# Fitting a minibinder to a WYL domain

How can a small helical protein grip a surface built largely of β-strands, where nonpolar side chains need covering and polar backbone groups need hydrogen-bond partners? That is the problem posed by this target, a WYL domain-containing protein from Bacillaceae. All structures and binding effects described here are inferred by computation, not observed in experiments.

Target sequence: MVGLLNKSLYEKEKIMIYYIDSDGKVSQRIIRVVGIDEEKVLAYCYYRKQVRSFKLENILSCGQIKRSVGA

Starting binder, 92 residues: QYEGFDFEEFLRRLRRVIKKRGKSGEKLSVVLKFIEKAKKYGFSKKNADEILKIVKKEIKAYAKKHGLSADKLLNQFMTIFNAYLNSALSSQ

Co-folded model of the target and the binder:
């Protein structure tokens, strides 16, 4: 997980995460990380079109977005 | 669909959050019980629609019996079950 977050930060690439909010709602998010510290991730959220803070403990999983084949 | 995604790690972290949050995590504990039930039946895209119909009916009945929002439980069930399906079916 931390490896993909760091990759998103340094390579400026989109990744997918599953996040649980304070209300207990699980959702899938597409983000680009702009900052990481020991407690939180600051990332641009493509659905909300704004930068948001995500608590690391509430990130359930992440994944690389599969590139289109044939280009 | 997503490389590096690990559904078992997803479940492990989710269970940890639910335990840590106590009472506010109870609805997700119920959702996870239905996820495990659906996982027990669903091994292919061929069966998924039928299994979903059965489990959704059980979720609606549970919500009615316990005075819970069926729509909220179903929404969370579908979010998590789609994550499972994408992980499980991509290995076929």
């Amino acid at each position: 997980m931390v490896g993909l977050l760091n990759k998103s930060l340094y390579e400026k690439e989109k990744i997918m995460i599953y996040y649980i909010d304070s209300d207990g709602k699980v959702s899938q998010r597409i983000i680009r990380v702009v900052g990481i510290d020991e407690e939180k991730v600051l990332a641009y959220c493509y659905y909300r079109k704004q930068v948001r803070s995500f608590k690391l403990e509430n990130i359930l999983s992440c994944g690389q977005i599969k590139r289109s084949v044939g280009a | 669909q997503y490389e590096g995604f690990d559904f078992e790690e997803f479940l492990r972290r989710l269970r940890r959050v639910i335990k840590k949050r106590g009472k506010s995590g109870e609805k997700l504990s119920v959702v996870l019980k239905f996820i495990e039930k659906a996982k027990k039946y669903g091994f292919s895209k061929k069966n998924a629609d039928e299994i979903l119909k059965i489990v959704k009916k059980e979720i609606k009945a549970y919500a009615k019996k316990h005075g819970l929002s069926a729509d909220k439980l179903l929404n969370q069930f579908m979010t998590i079950f789609n994550a499972y399906l994408n992980s499980a079916l991509s290995s076929q």

Each variant carries a single mutation and is compared with the template, meaning the best design so far.

## 1. Position 28

Q: What happens when binder Leu28, in helix 2, is mutated to Met?

A: The variant ranks level with the template, which is retained. Leu rests against target Gly24 and Val26, while Met keeps only Val26. A flexible side chain of similar size seems an adequate substitute.

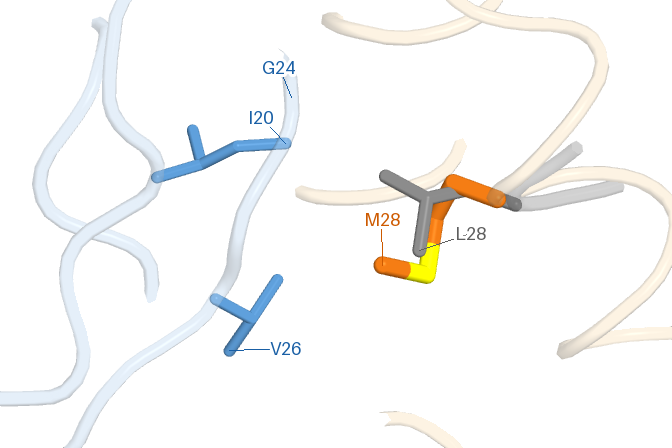
Leu28 to Met near target Ile20, Gly24 and Val26, with the old side chain gray, the new one orange and target residues blue. Dashes in these pictures mark polar contacts in a single prediction; the discussion ignores those that don't recur across predictions.

## 2. Position 14

Q: How does Leu14 to Gln, in helix 1, affect the design?

A: It ranks far lower. Leu14 lies against target Leu60, but with Gln the binder cannot be placed reliably. A polar amide probably suits this greasy spot poorly.

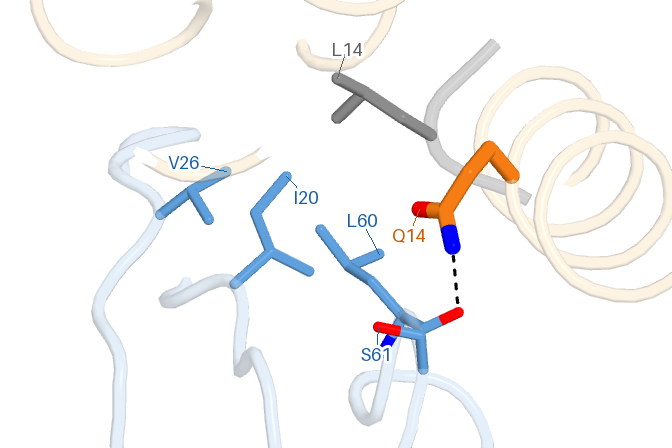
Leu14 to Gln near target Ile20, Val26, Leu60 and Ser61.

## 3. Position 5

Q: What follows from Phe5 to Ile in the binder's N-terminal loop?

A: The modelled interface improves, and this variant becomes the template. Phe touches target Met16, Tyr18 and Ser61; Ile keeps only Met16. Binder Tyr2 now reaches target Ile30 and binder Thr79 reaches Ser27, although binder Phe10 loses Val26. The smaller side chain may let its neighbors settle better.

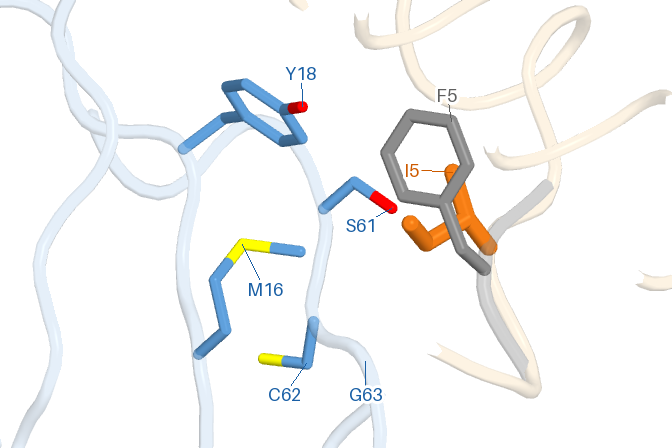
Phe5 to Ile near target Met16, Tyr18, Ser61, Cys62 and Gly63.

## 4. Position 1

Q: What does Gln1 to Leu do at the binder's tip?

A: It is predicted to diminish binding sharply. The backbone hydrogen bond to target Lys66 gives way to bonding with Gln64, and binder Asn86 loses its hydrogen bond to target Tyr18. The switch suggests that the loop slips out of register.

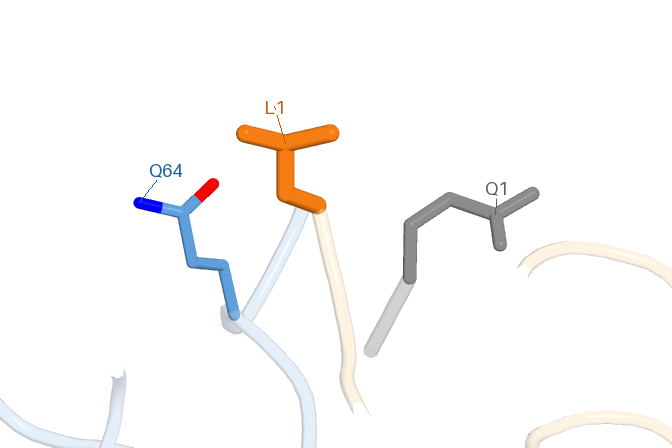
Gln1 to Leu near target Gln64, with the old binder laid onto the new pose.

## 5. Position 83

Q: How does Ala83 to Gly, in helix 4, fare?

A: The predicted effect is negative. Ala's methyl group sits against target Tyr18. Gly offers a backbone hydrogen bond instead, while the bond from binder Asn86 to that tyrosine disappears. Removing the methyl probably costs a snug fit and may loosen the helix.

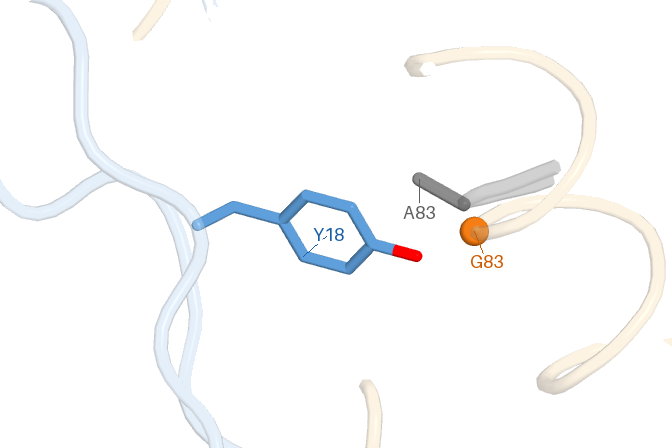
Ala83 to Gly near target Tyr18.

## 6. Position 4

Q: What is the effect of Gly4 to Trp in the N-terminal loop?

A: The modelled interface deteriorates greatly. Gly grazes target Cys62, and Trp, for all its bulk, only brushes Cys62 and Gly63. Binder Ile5 also loses target Met16. The loop may need glycine's compactness or backbone freedom.

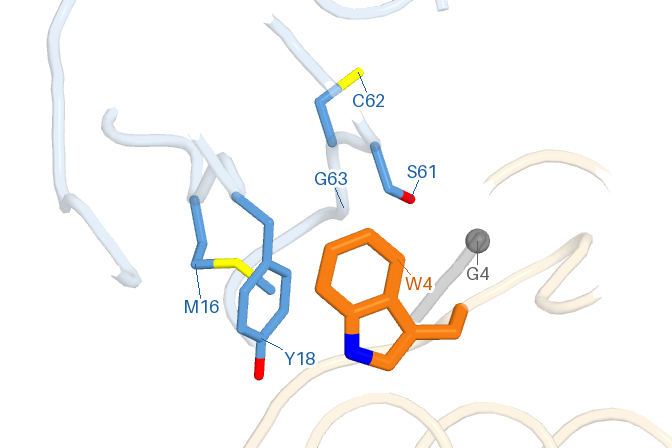
Gly4 to Trp near target Met16, Tyr18, Ser61, Cys62 and Gly63.

## 7. Position 76

Q: Where does Gln76 to Phe, in helix 4, leave the design?

A: It ranks far below the template. Gln touches target Lys25 and Val26 and hydrogen-bonds to the Val26 backbone. Phe lies against Gly24 and Lys25 but cannot make that bond. Binder Leu28 and Ile80 lose Val26, and Thr79 loses Ser27, as though the ring pushes the binder off this strand.

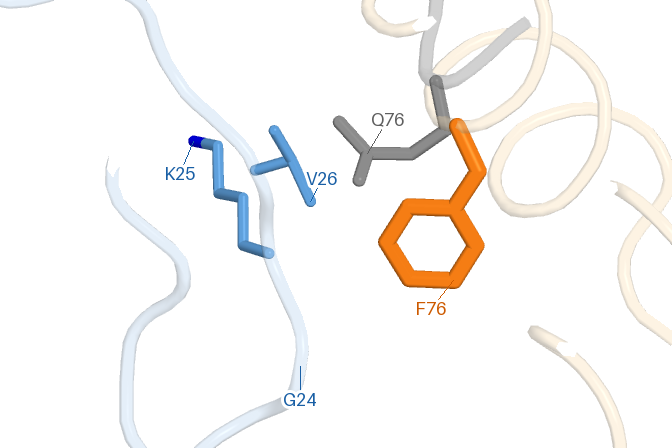
Gln76 to Phe near target Gly24, Lys25 and Val26.

## 8. Position 76

Q: And Gln76 to Asn?

A: This is predicted to boost binding, and it joins Ile5 in the template. Asn still touches target Val26 and hydrogen-bonds to the backbones of both Gly24 and Val26, though binder Leu28 loses Val26. The shorter amide appears better spaced for the strand's exposed backbone.

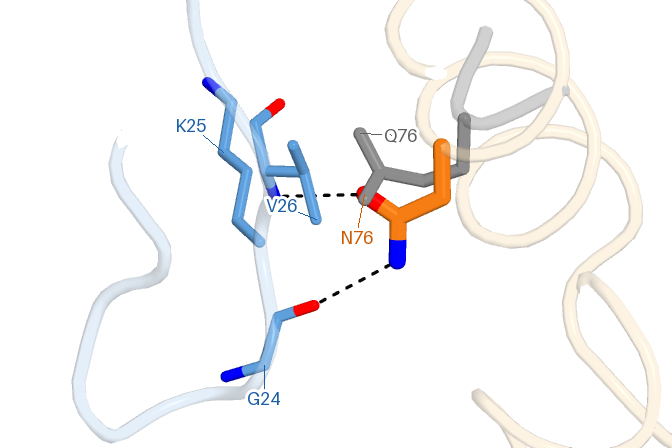
Gln76 to Asn near target Gly24, Lys25 and Val26.

## 9. Position 45

Q: What comes of Lys45 to Arg in helix 3?

A: The predicted effect is neutral, so the template stands. Neither residue makes lasting contact with the target, and the charge is conserved. Binder Ile5 picks up target Tyr18 without evident benefit.

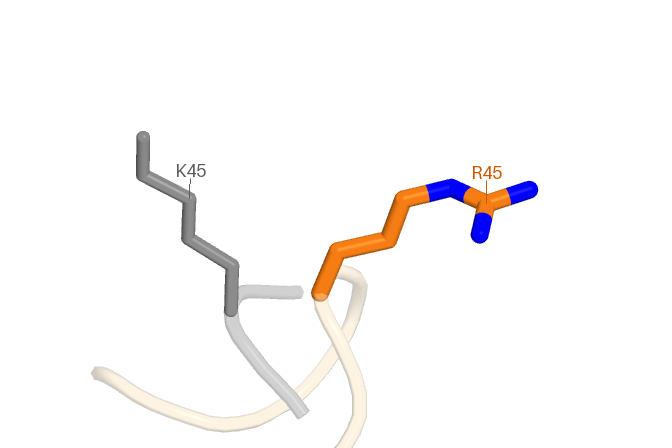
Lys45 to Arg, with no target residue close enough to be drawn.

## 10. Position 3

Q: How does the N-terminal loop respond to Glu3 to Tyr?

A: The ranking hardly moves, and Glu stays. Both residues pair backbone to backbone with target Gln64 and touch Lys66. Tyr also leans on Gln64, while binder Gln1 gains contact with Lys66 and binder Tyr2 hydrogen-bonds to target Gln28. The backbone pairing, which either residue can supply, probably matters most.

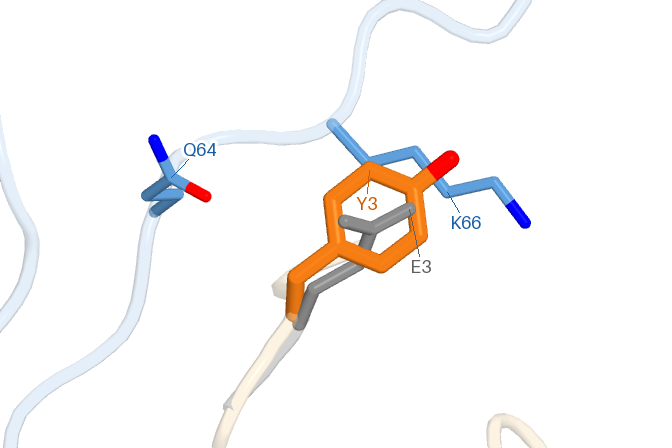
Glu3 to Tyr near target Gln64 and Lys66.

## 11. Position 13

Q: What does Arg13 to Ile do in helix 1?

A: The predicted effect is strongly negative. Arg stretches along target Met1 and Leu60 and hydrogen-bonds to the Ile59 backbone. Ile retains only Leu60, and binder Asn76 no longer nestles against target Val26. Arginine's long stem and polar tip both seem useful.

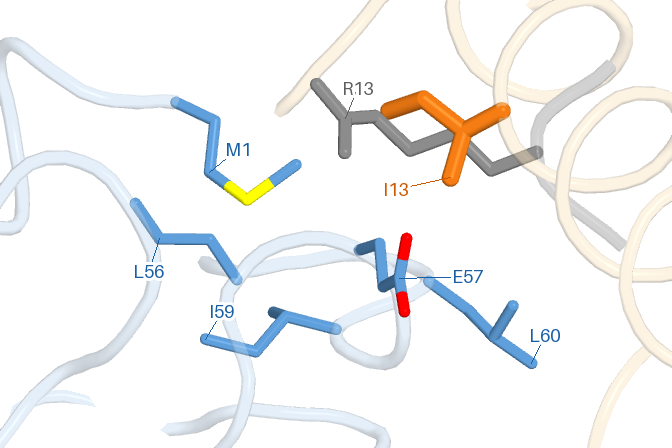
Arg13 to Ile near target Met1, Leu56, Glu57, Ile59 and Leu60.

## 12. Position 9

Q: How does Glu9 to Asp, also in helix 1, compare?

A: It ranks about the same and is not adopted. Either acid only skims target Leu60, so length seems unimportant at this fringe. A new contact between binder Gln1 and target Lys66 makes no apparent difference.

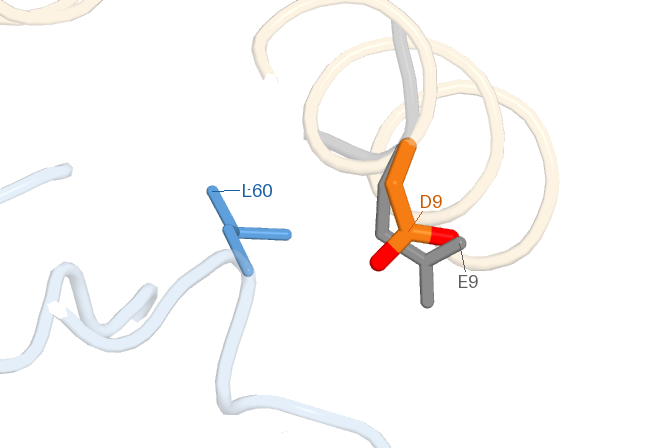
Glu9 to Asp near target Leu60.

## 13. Position 2

Q: What results from Tyr2 to Trp in the N-terminal loop?

A: The variant ranks lower. Both rings touch target Met16, Gln28, Ile30 and Ile65, so the contacts do not explain the drop. The larger ring may simply fit less comfortably.

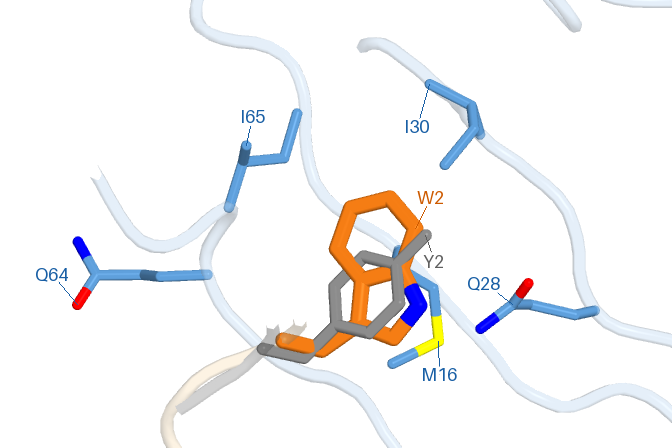
Tyr2 to Trp near target Met16, Gln28, Ile30, Gln64 and Ile65.

## 14. Position 83

Q: What happens with Ala83 to Ile?

A: The modelled interface deteriorates. Ile still meets target Tyr18, and binder Phe10 regains Val26, but binder Asn76 and Ile80 lose their packing with Val26, and Thr79 loses Ser27. The extra bulk may prop helix 4 away. Since Gly also ranks lower, the space appears alanine-sized.

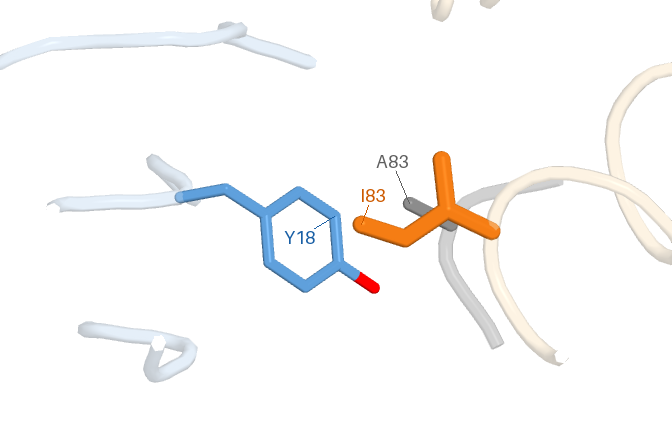
Ala83 to Ile near target Tyr18.

## 15. Position 2

Q: How does Tyr2 to Gln turn out?

A: It is predicted to diminish binding. Gln gives up target Met16, Ile30 and Ile65 and merely grazes Gln28 and Gln64. Binder Ile5 gains target Tyr18, but this apparently cannot make up for uncovering a nonpolar patch.

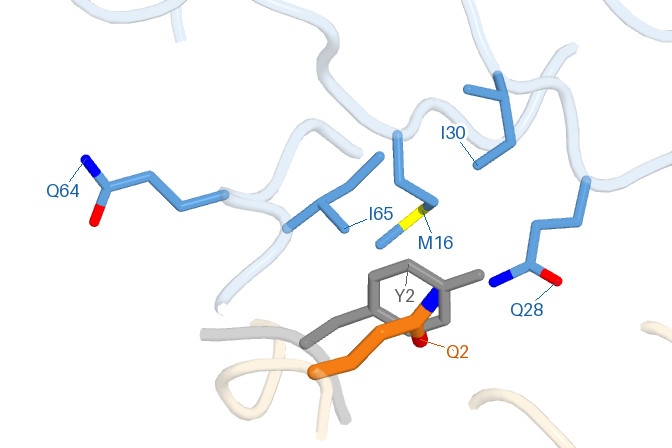
Tyr2 to Gln near target Met16, Gln28, Ile30, Gln64 and Ile65.

## 16. Position 6

Q: What is the outcome of Asp6 to Ala, in the loop before helix 1?

A: The design ranks much lower. Asp makes only glancing contact with target Ser61, and Ala has no stable partner. Yet binder Gln1 loses its backbone bond to target Lys66, and binder Tyr2 loses Ile30. Asp often caps the start of a helix, and here it may help position the loop.

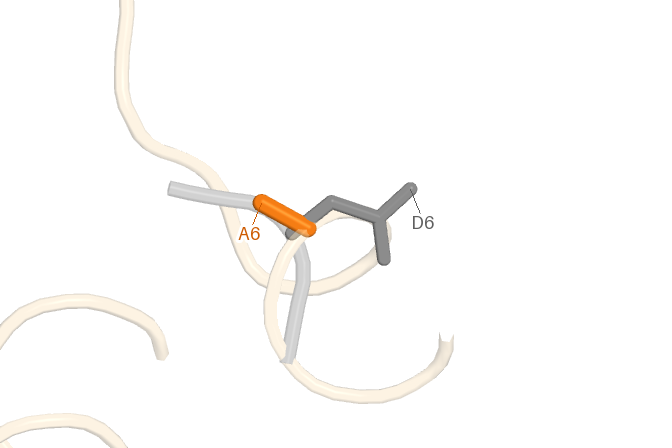
Asp6 to Ala, with no target residue close enough to be drawn.

## 17. Position 2

Q: What about Tyr2 to Val?

A: Predicted binding is essentially unchanged, and Tyr stays. Val keeps target Met16 and adds Gly63, but loses Gln28, Ile30 and Ile65. Binder Ile5 gains target Tyr18 and Cys62, perhaps compensating. Alongside Trp and Gln, this suggests the position needs nonpolar surface of limited bulk, not necessarily a ring.

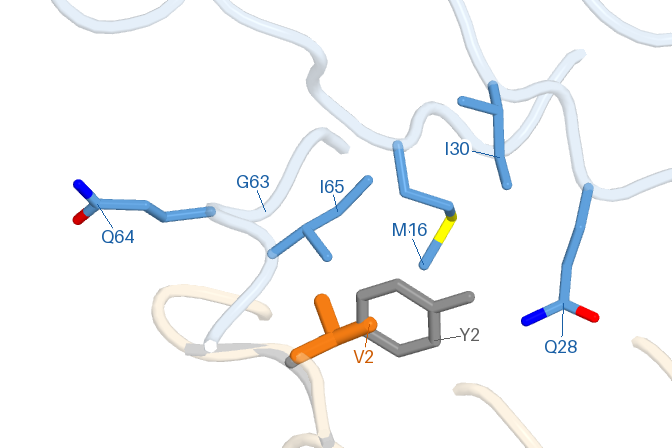
Tyr2 to Val near target Met16, Gln28, Ile30, Gly63, Gln64 and Ile65.

## 18. Position 79

Q: How does Thr79 to Val affect helix 4's fit?

A: The modelled interface is no better or worse, and Thr remains. These similarly shaped residues both touch target Tyr18, Val26 and Ser27, so the hydroxyl appears dispensable.

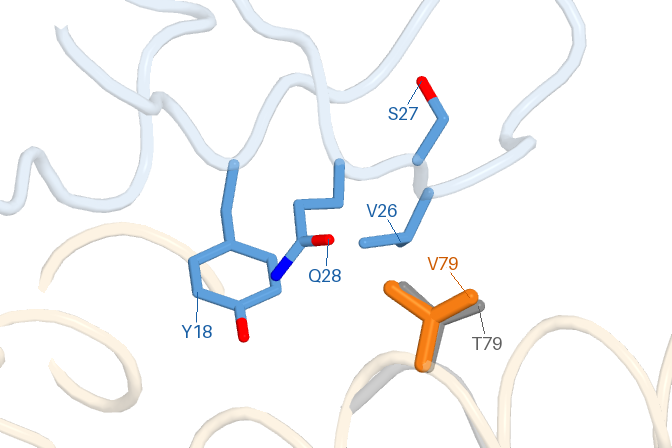
Thr79 to Val near target Tyr18, Val26, Ser27 and Gln28.

## 19. Position 28

Q: What follows from Leu28 to Ile?

A: The variant ranks far lower. In this template Leu contacts target Ile20 and Gly24; with Ile, no dependable binding arrangement emerges. Met was tolerated on an earlier template, so branching next to the backbone may be the problem, though the contacts cannot confirm it.

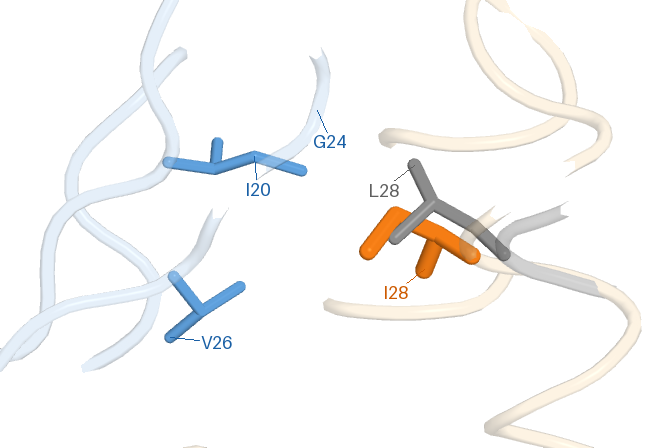
Leu28 to Ile near target Ile20, Gly24 and Val26.

## The final design

The best design carries Phe5 to Ile and Gln76 to Asn. It ranks far higher than the starting binder, and its interface is predicted with confidence.

Final sequence: QYEGIDFEEFLRRLRRVIKKRGKSGEKLSVVLKFIEKAKKYGFSKKNADEILKIVKKEIKAYAKKHGLSADKLLNNFMTIFNAYLNSALSSQ

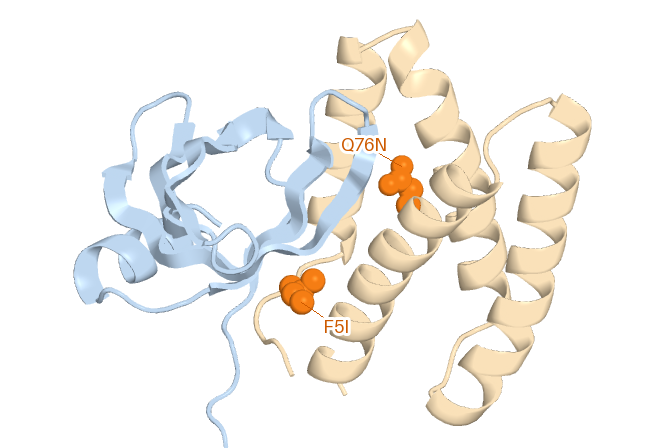
The whole final complex, with the target pale blue, the binder pale orange and the side chains that differ from the start as orange spheres.

## What this target wants

The predictions favor nonpolar cover for target Met16, Tyr18, Ile20, Val26 and Leu60. On the binder, that means Tyr or Val at 2, Ile at 5, Leu at 14, Leu or perhaps Met at 28, Thr or Val at 79, and Ala at 83. Binder Phe10, Val17 and Ile80 also contribute contacts but were not varied.

They also favor well-placed partners for the target's backbone: binder Asn76 for Gly24 and Val26, Arg13 for Ile59, and the N-terminal backbone for Gln64 and Lys66, apparently supported by Gln1, Gly4 and Asp6. Untested polar links include binder Lys20's salt bridge to Glu57, Arg21's hydrogen bonds to Asp21 and Asn58, and those from Asn82 and Asn86 to Tyr18.

The models argue against extra bulk at binder positions 2, 4, 76 and 83, Gln at 2 or 14, Ile at 13 or 28, Leu at 1, Ala at 6 and Gly at 83. Throughout, fit appears to matter more than simply touching more of the target.